Substitutions in a minibinder against a heptose bisphosphate phosphatase

The target was D,D-heptose 1,7-bisphosphate phosphatase from Acidithrix, possibly one domain of it: MRAIFLDRDGVLIDNVVRSDQTVGSPRSRADVIINPLSVQFVESLRQLSYSVVVVTNQPDIARHLLSLNELLGINSLIANRIPGIESIATCIHDKDDGCTCRKPLPGMLTKAAKRLGIDLNQSWMIGDRSSDIEAGAACGVRSICVPSLLSHSRPRRTCESHYPHFQADDLIDALRIITANSI

The starting design was a 70-residue minibinder: MREDELAELLAQFDDSPIYLEENPDGSRSITVEIDGVTIDVDLDGAAADDDGAEAFDRLYDALREVFDDQ

This is the structural model for those sequences.
Amino acid sequence: MRAIFLDRDGVLIDNVVRSDQTVGSPRSRADVIINPLSVQFVESLRQLSYSVVVVTNQPDIARHLLSLNELLGINSLIANRIPGIESIATCIHDKDDGCTCRKPLPGMLTKAAKRLGIDLNQSWMIGDRSSDIEAGAACGVRSICVPSLLSHSRPRRTCESHYPHFQADDLIDALRIITANSI
Amino acid sequence: MREDELAELLAQFDDSPIYLEENPDGSRSITVEIDGVTIDVDLDGAAADDDGAEAFDRLYDALREVFDDQ
Repeated sequence: MRAIFLDRDGVLIDNVVRSDQTVGSPRSRADVIINPLSVQFVESLRQLSYSVVVVTNQPDIARHLLSLNELLGINSLIANRIPGIESIATCIHDKDDGCTCRKPLPGMLTKAAKRLGIDLNQSWMIGDRSSDIEAGAACGVRSICVPSLLSHSRPRRTCESHYPHFQADDLIDALRIITANSI
Repeated sequence: MREDELAELLAQFDDSPIYLEENPDGSRSITVEIDGVTIDVDLDGAAADDDGAEAFDRLYDALREVFDDQ
């Protein structure tokens, strides 16, 4: 089985630009803005026989800025609005917690692959940040960067990495890259 | 709070990602793997507008039962 691993924030939904100009994940269901391309994109991937696996860092849990109940509600909302997501894998640790699952470590990708029988060599990682590319590289998954989606703001390209990756302008362009480079 | 208790408990384990997964029959489940123990809680697929409250309560009860037995 082959998969598309997707970052959640900035890819399927907008990141939140806060009043102090910091950028982060939604902290309530009310903050969620679905990328208008997400439904068509996931449907197209399923038509190409990819399993769709979301992988997301949610350190606001460890920082006590997001409740687990609200996190599960946000993920459930996304799964309901974007049909065809096989799995949403979430790391709740902060960067200094010493976990193995927080991107750029590949733990969410490798564990999902083991659980679902995914061939990582035929799989892709799509994200808006360098940590997404690095997580893919750590387990042999090809990567595509997209500009980060921001609430009420223009998308912003933030992904830079030394590891091989493609640059796409949006999810439609990412689909073109996947189709041109898959068997 | 139950939410704070559960989050702190899960954070004690280095490799405890939370999976929201779609089952082959179209229903959904939440899975956590803690120290080699897999906790898998099926969610009813009846409420398309379901939020996280039901999912959290089921996960909390399942995890509490596991940890209370230790």

The binder's first strand paired with the target's strand at Ile88 and Thr90. On one side, the target offered a helix bearing Leu68, Asn69 and Leu72. On the other lay its loop residues His93 and Thr100 and the positively charged Lys111 and Arg115. All structures and binding outcomes here were computed, not measured.

The first variant put glycine in place of Asp15, and scoring placed it above the starting design in predicted binding. This binder loop residue had formed a hydrogen bond to the target's Thr100 and a salt bridge with Lys111. Glycine instead bonded to Lys111 through its backbone, and the binder's Ala11 gained a backbone hydrogen bond to the target's His93. Glycine's flexibility may have helped the loop settle. This became the running best.

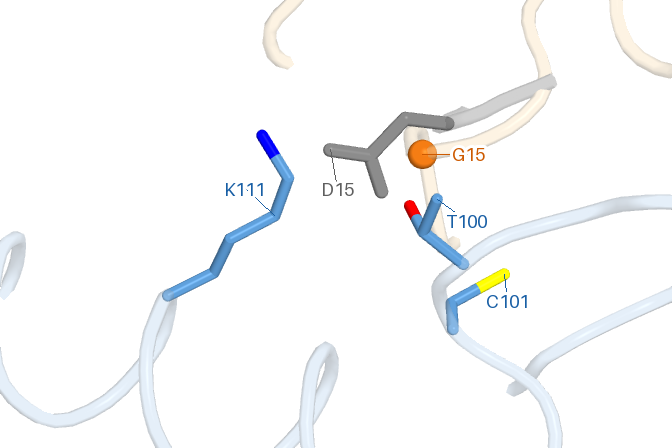
Glycine (orange) in place of Asp15 (gray), with the target's Thr100, Cys101 and Lys111 in blue. In every panel, a dashed line is a polar contact in that particular model; the description keeps to bonds found in a majority of the models.

With aspartate in place of Ala11 and valine in place of Thr31, the modelled interface was plausibly far less stable. Ala11 had bonded to the target's His93, while Thr31 only grazed its Arg115. The variant could not be placed reliably, leaving the cause unclear.

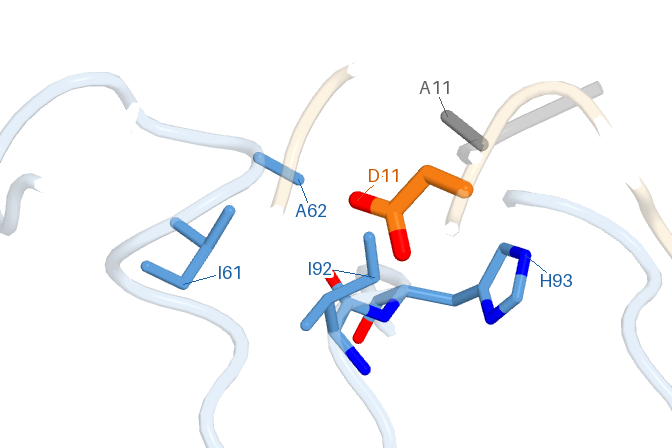
Aspartate in place of Ala11, overlaid on the earlier pose near the target's Ile92 and His93.

For asparagine in place of Glu21 and glutamate in place of Ile30, the model predicted essentially unaltered binding. Asparagine hydrogen-bonded to the target's Ser87 and Arg115, perhaps compensating for Glu21's lost salt bridge. Glutamate only brushed the target's Leu72, where Ile30 had nestled. Neither was kept.

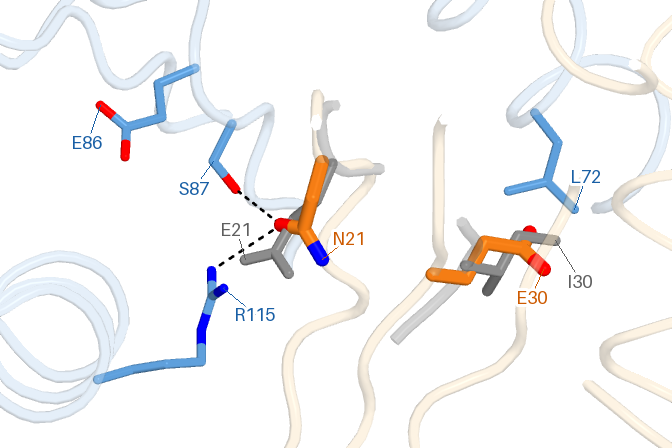
Asparagine in place of Glu21 and glutamate in place of Ile30, with the target's Leu72, Ser87 and Arg115.

With tryptophan in place of Leu10 and methionine in place of Asp14, affinity in silico declined sharply relative to the running best. Tryptophan made fuller contact with the target's Ile92, but the binder shifted, and position 14 lost its contact with the target's Cys99 and backbone bond to Thr100. Either larger side chain could have displaced the loop.

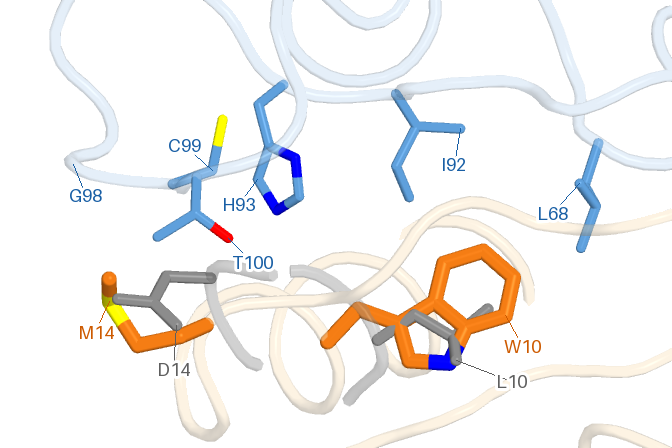
Tryptophan in place of Leu10 and methionine in place of Asp14, with the target's Ile92, His93, Cys99 and Thr100.

Given leucine in place of Gly15 and phenylalanine in place of Ile30, predicted binding went down steeply. No trustworthy pose emerged. Leucine may have restricted the loop beside the target's Lys111, or phenylalanine may have crowded its Leu72.

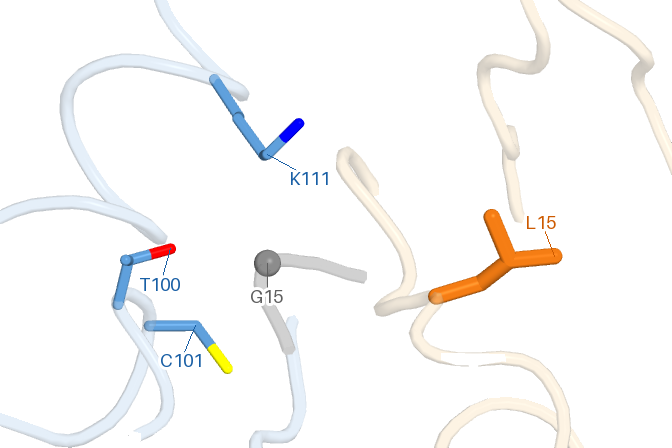
Leucine in place of Gly15, overlaid on the earlier pose near the target's Thr100 and Lys111.

Scoring of arginine in place of Glu3 put its predicted binding far below the running best. Glu3 had rested against the target's Leu68 and Asn69 and hydrogen-bonded to their backbone. Arginine cannot accept such bonds, a possible explanation, although the variant's position was too uncertain to tell.

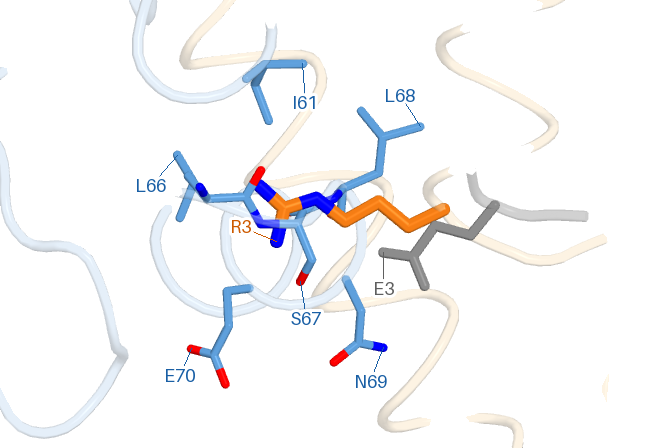
Arginine in place of Glu3, overlaid on the earlier pose near the target's Leu68 and Asn69.

After aspartate in place of Met1 and glycine in place of Ala48, the computed interface was plausibly much less stable, with no dependable pose. Met1 had made no lasting contact, whereas Ala48 had touched the target's Leu72. Losing that methyl group may have mattered, but it was not tested alone.

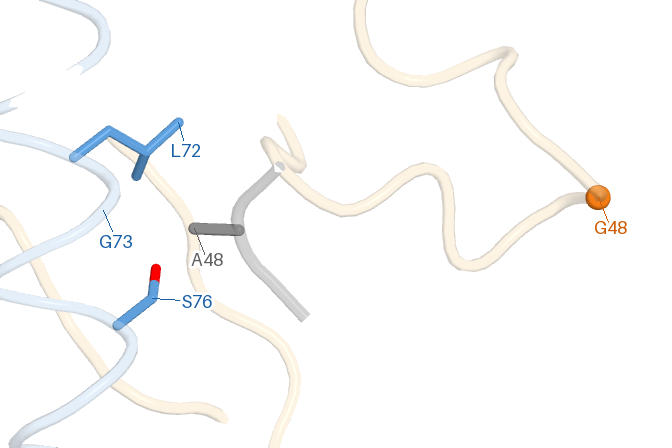
Glycine in place of Ala48, overlaid on the earlier pose near the target's Leu72 and Ser76.

Model output for aspartate in place of Ala11 and isoleucine in place of Phe13 showed greatly impaired binding. The binder moved, both positions lost touch with the target's His93, and Asp14 let go of the target's Cys99 and Thr100. This second setback involving Asp11 cast suspicion on it without isolating it.

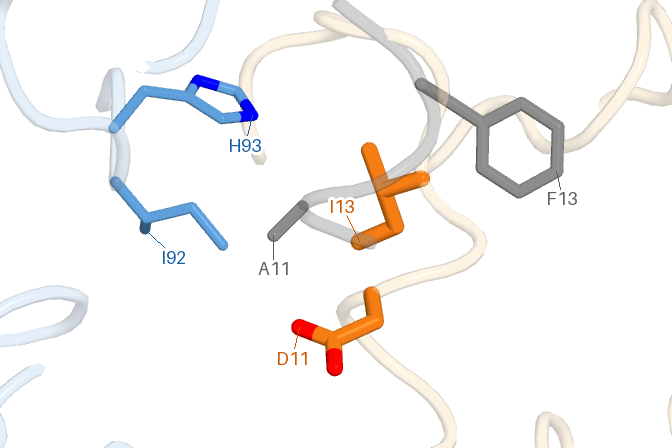
Aspartate in place of Ala11 and isoleucine in place of Phe13, with the target's Ile92 and His93.

With tryptophan in place of Pro17 and threonine in place of Tyr19, computed affinity fell well below the running best. Tryptophan retained proline's contacts with the target's Cys101 and Lys111 but lost Met108. The shorter threonine reached the target's Ala89 but no longer Arg115. Backbone bonds from the binder's Ala11 and Gly15 also vanished, suggesting a disturbed loop.

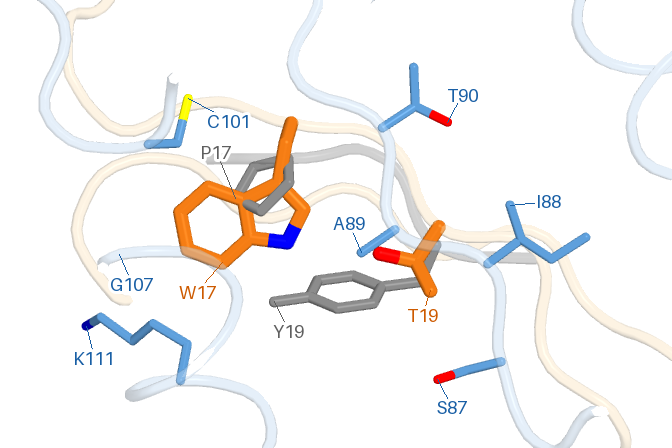
Tryptophan in place of Pro17 and threonine in place of Tyr19, with the target's Ala89, Cys101 and Lys111.

With arginine in place of both Glu3 and Gln70, predicted binding dropped heavily. Neither arginine engaged the target, and the binder shifted away from its contacts with the target's Leu68, His93 and Cys99. Gln70 had made no lasting contact, and the result echoed that of Arg3 alone.

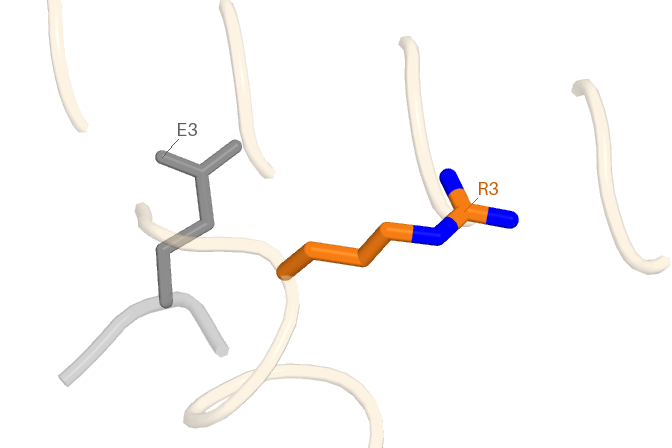
Arginine in place of Glu3, with the old binder overlaid on the new pose and no target residue close enough to draw.

Scoring of arginine in place of Glu3 together with isoleucine in place of Glu22 placed predicted binding above the running best. Arg3 again made no lasting contact. Isoleucine kept Glu22's backbone bond to the target's Glu86 and added side-chain packing against Ala79, Ile85 and Glu86. Since Arg3 alone had fared badly, the gain pointed to isoleucine, which plausibly suited this partly hydrophobic patch better than a second acid beside Glu86. Both substitutions entered the running best.

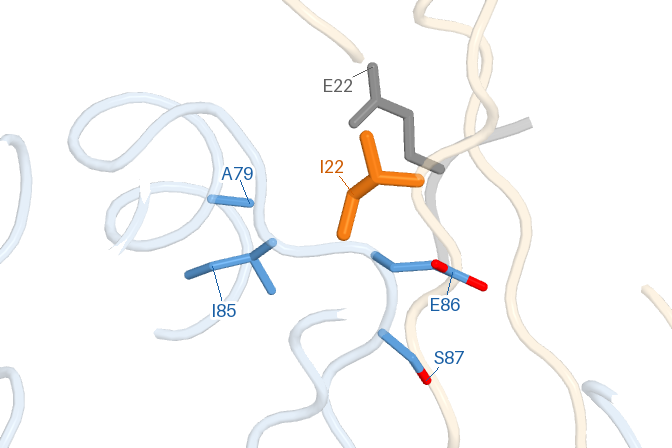
Isoleucine in place of Glu22, with the target's Ala79, Ile85 and Glu86.

With histidine in place of Tyr19, the predicted interface was plausibly far less stable. In the running best, tyrosine lay against the target's Ala89 and Ala112 and hydrogen-bonded to the backbone of Met108. Histidine held none of these, and the binder shifted. Like threonine earlier, it probably lacked the necessary reach.

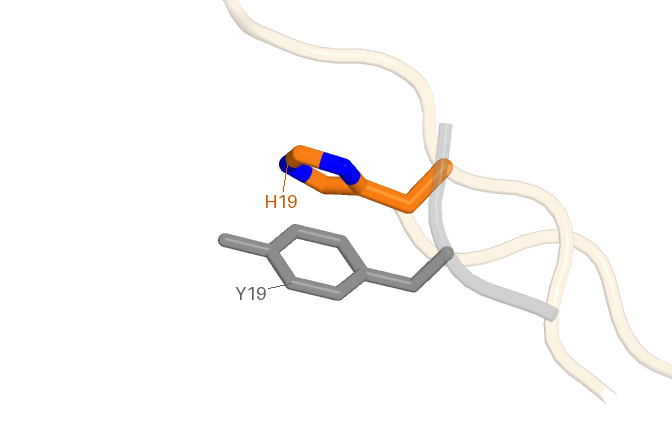
Histidine in place of Tyr19, with the old binder overlaid on the new pose and no target residue close enough to draw.

For serine in place of Ala11 and alanine in place of Arg28, the model predicted severely impaired binding. Serine preserved the backbone bond to the target's His93 but lost contact with Ile92. Alanine gave up Arg28's hydrogen bonds to the target's Ser76 and Asn80. Either loss could have contributed.

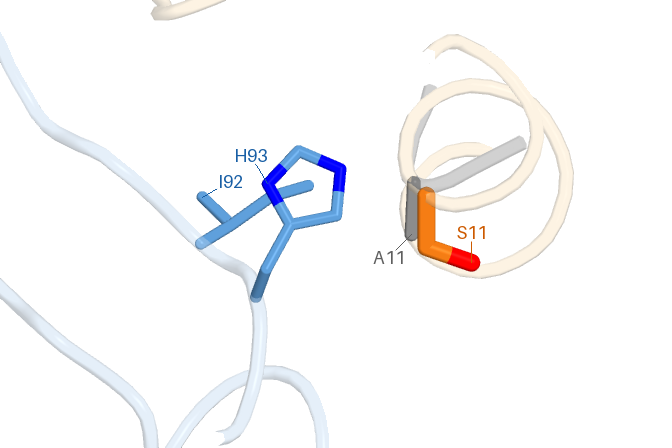
Serine in place of Ala11, with the target's Ile92 and His93.

With leucine in place of Ala7, affinity in silico declined relative to the running best. Leucine still met the target's Leu68, but the binder's Leu6 no longer did, and its Pro17 lost the target's Lys111. The extra bulk may have nudged the helix outward.

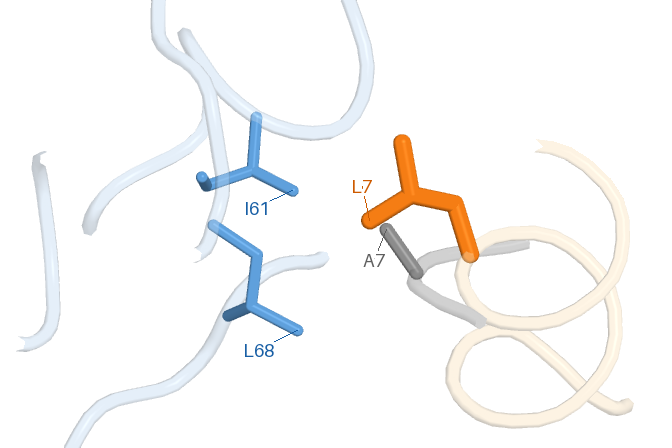
Leucine in place of Ala7, with the target's Ile61 and Leu68.

With leucine in place of Glu21, predicted binding stayed about where it was. The hydrogen bond to the target's Ser87 and salt bridge with Arg115 gave way to glancing contact with Glu86 and Ser87. As with asparagine, that bridge seemed dispensable. Leucine was not kept.

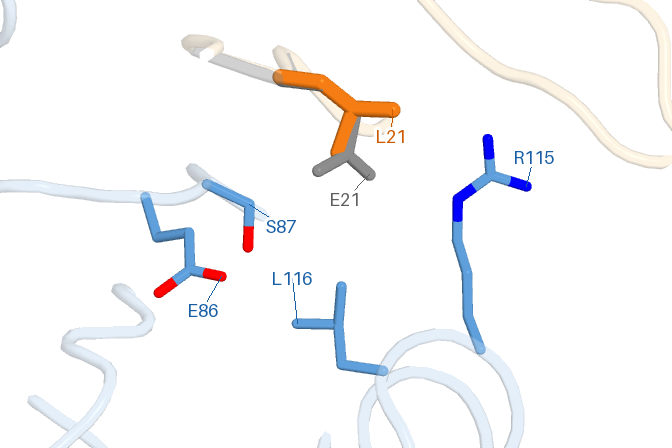
Leucine in place of Glu21, with the target's Glu86, Ser87 and Arg115.

The overall best carried Arg3, Gly15 and Ile22. It was predicted to bind far better than the start, with a confidently modelled interface: MRRDELAELLAQFDGSPIYLEINPDGSRSITVEIDGVTIDVDLDGAAADDDGAEAFDRLYDALREVFDDQ

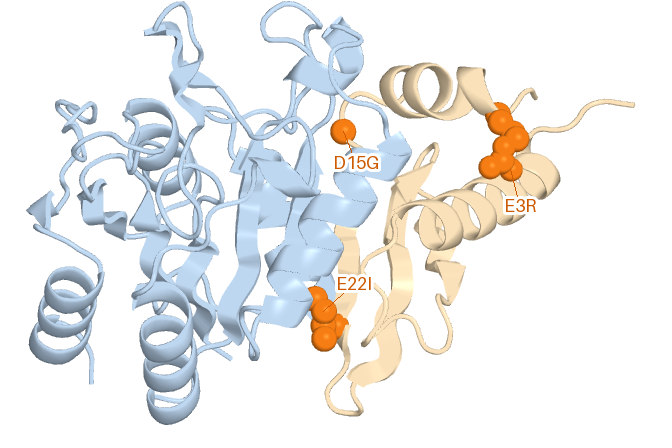
The final complex, with the target pale blue, the binder pale orange and the changed side chains as orange spheres.

Against this target, the predictions favor a binder strand whose positions 18, 20 and 22 pair with the target's Thr90, Ile88 and Glu86. They favor a hydrophobic side chain at binder position 22, a long aromatic hydrogen-bond donor such as tyrosine at 19, glycine at 15 and a small residue at 7. Less certainly, because they changed only in paired substitutions, the binder's Ala11, Asp14, Pro17 and Arg28 appear worth keeping. Position 21 tolerated polar and nonpolar replacements. The predictions discourage extra bulk facing the target's Leu68, shorter side chains at binder position 19, arginine at 3 without Ile22 and, tentatively, aspartate at 11.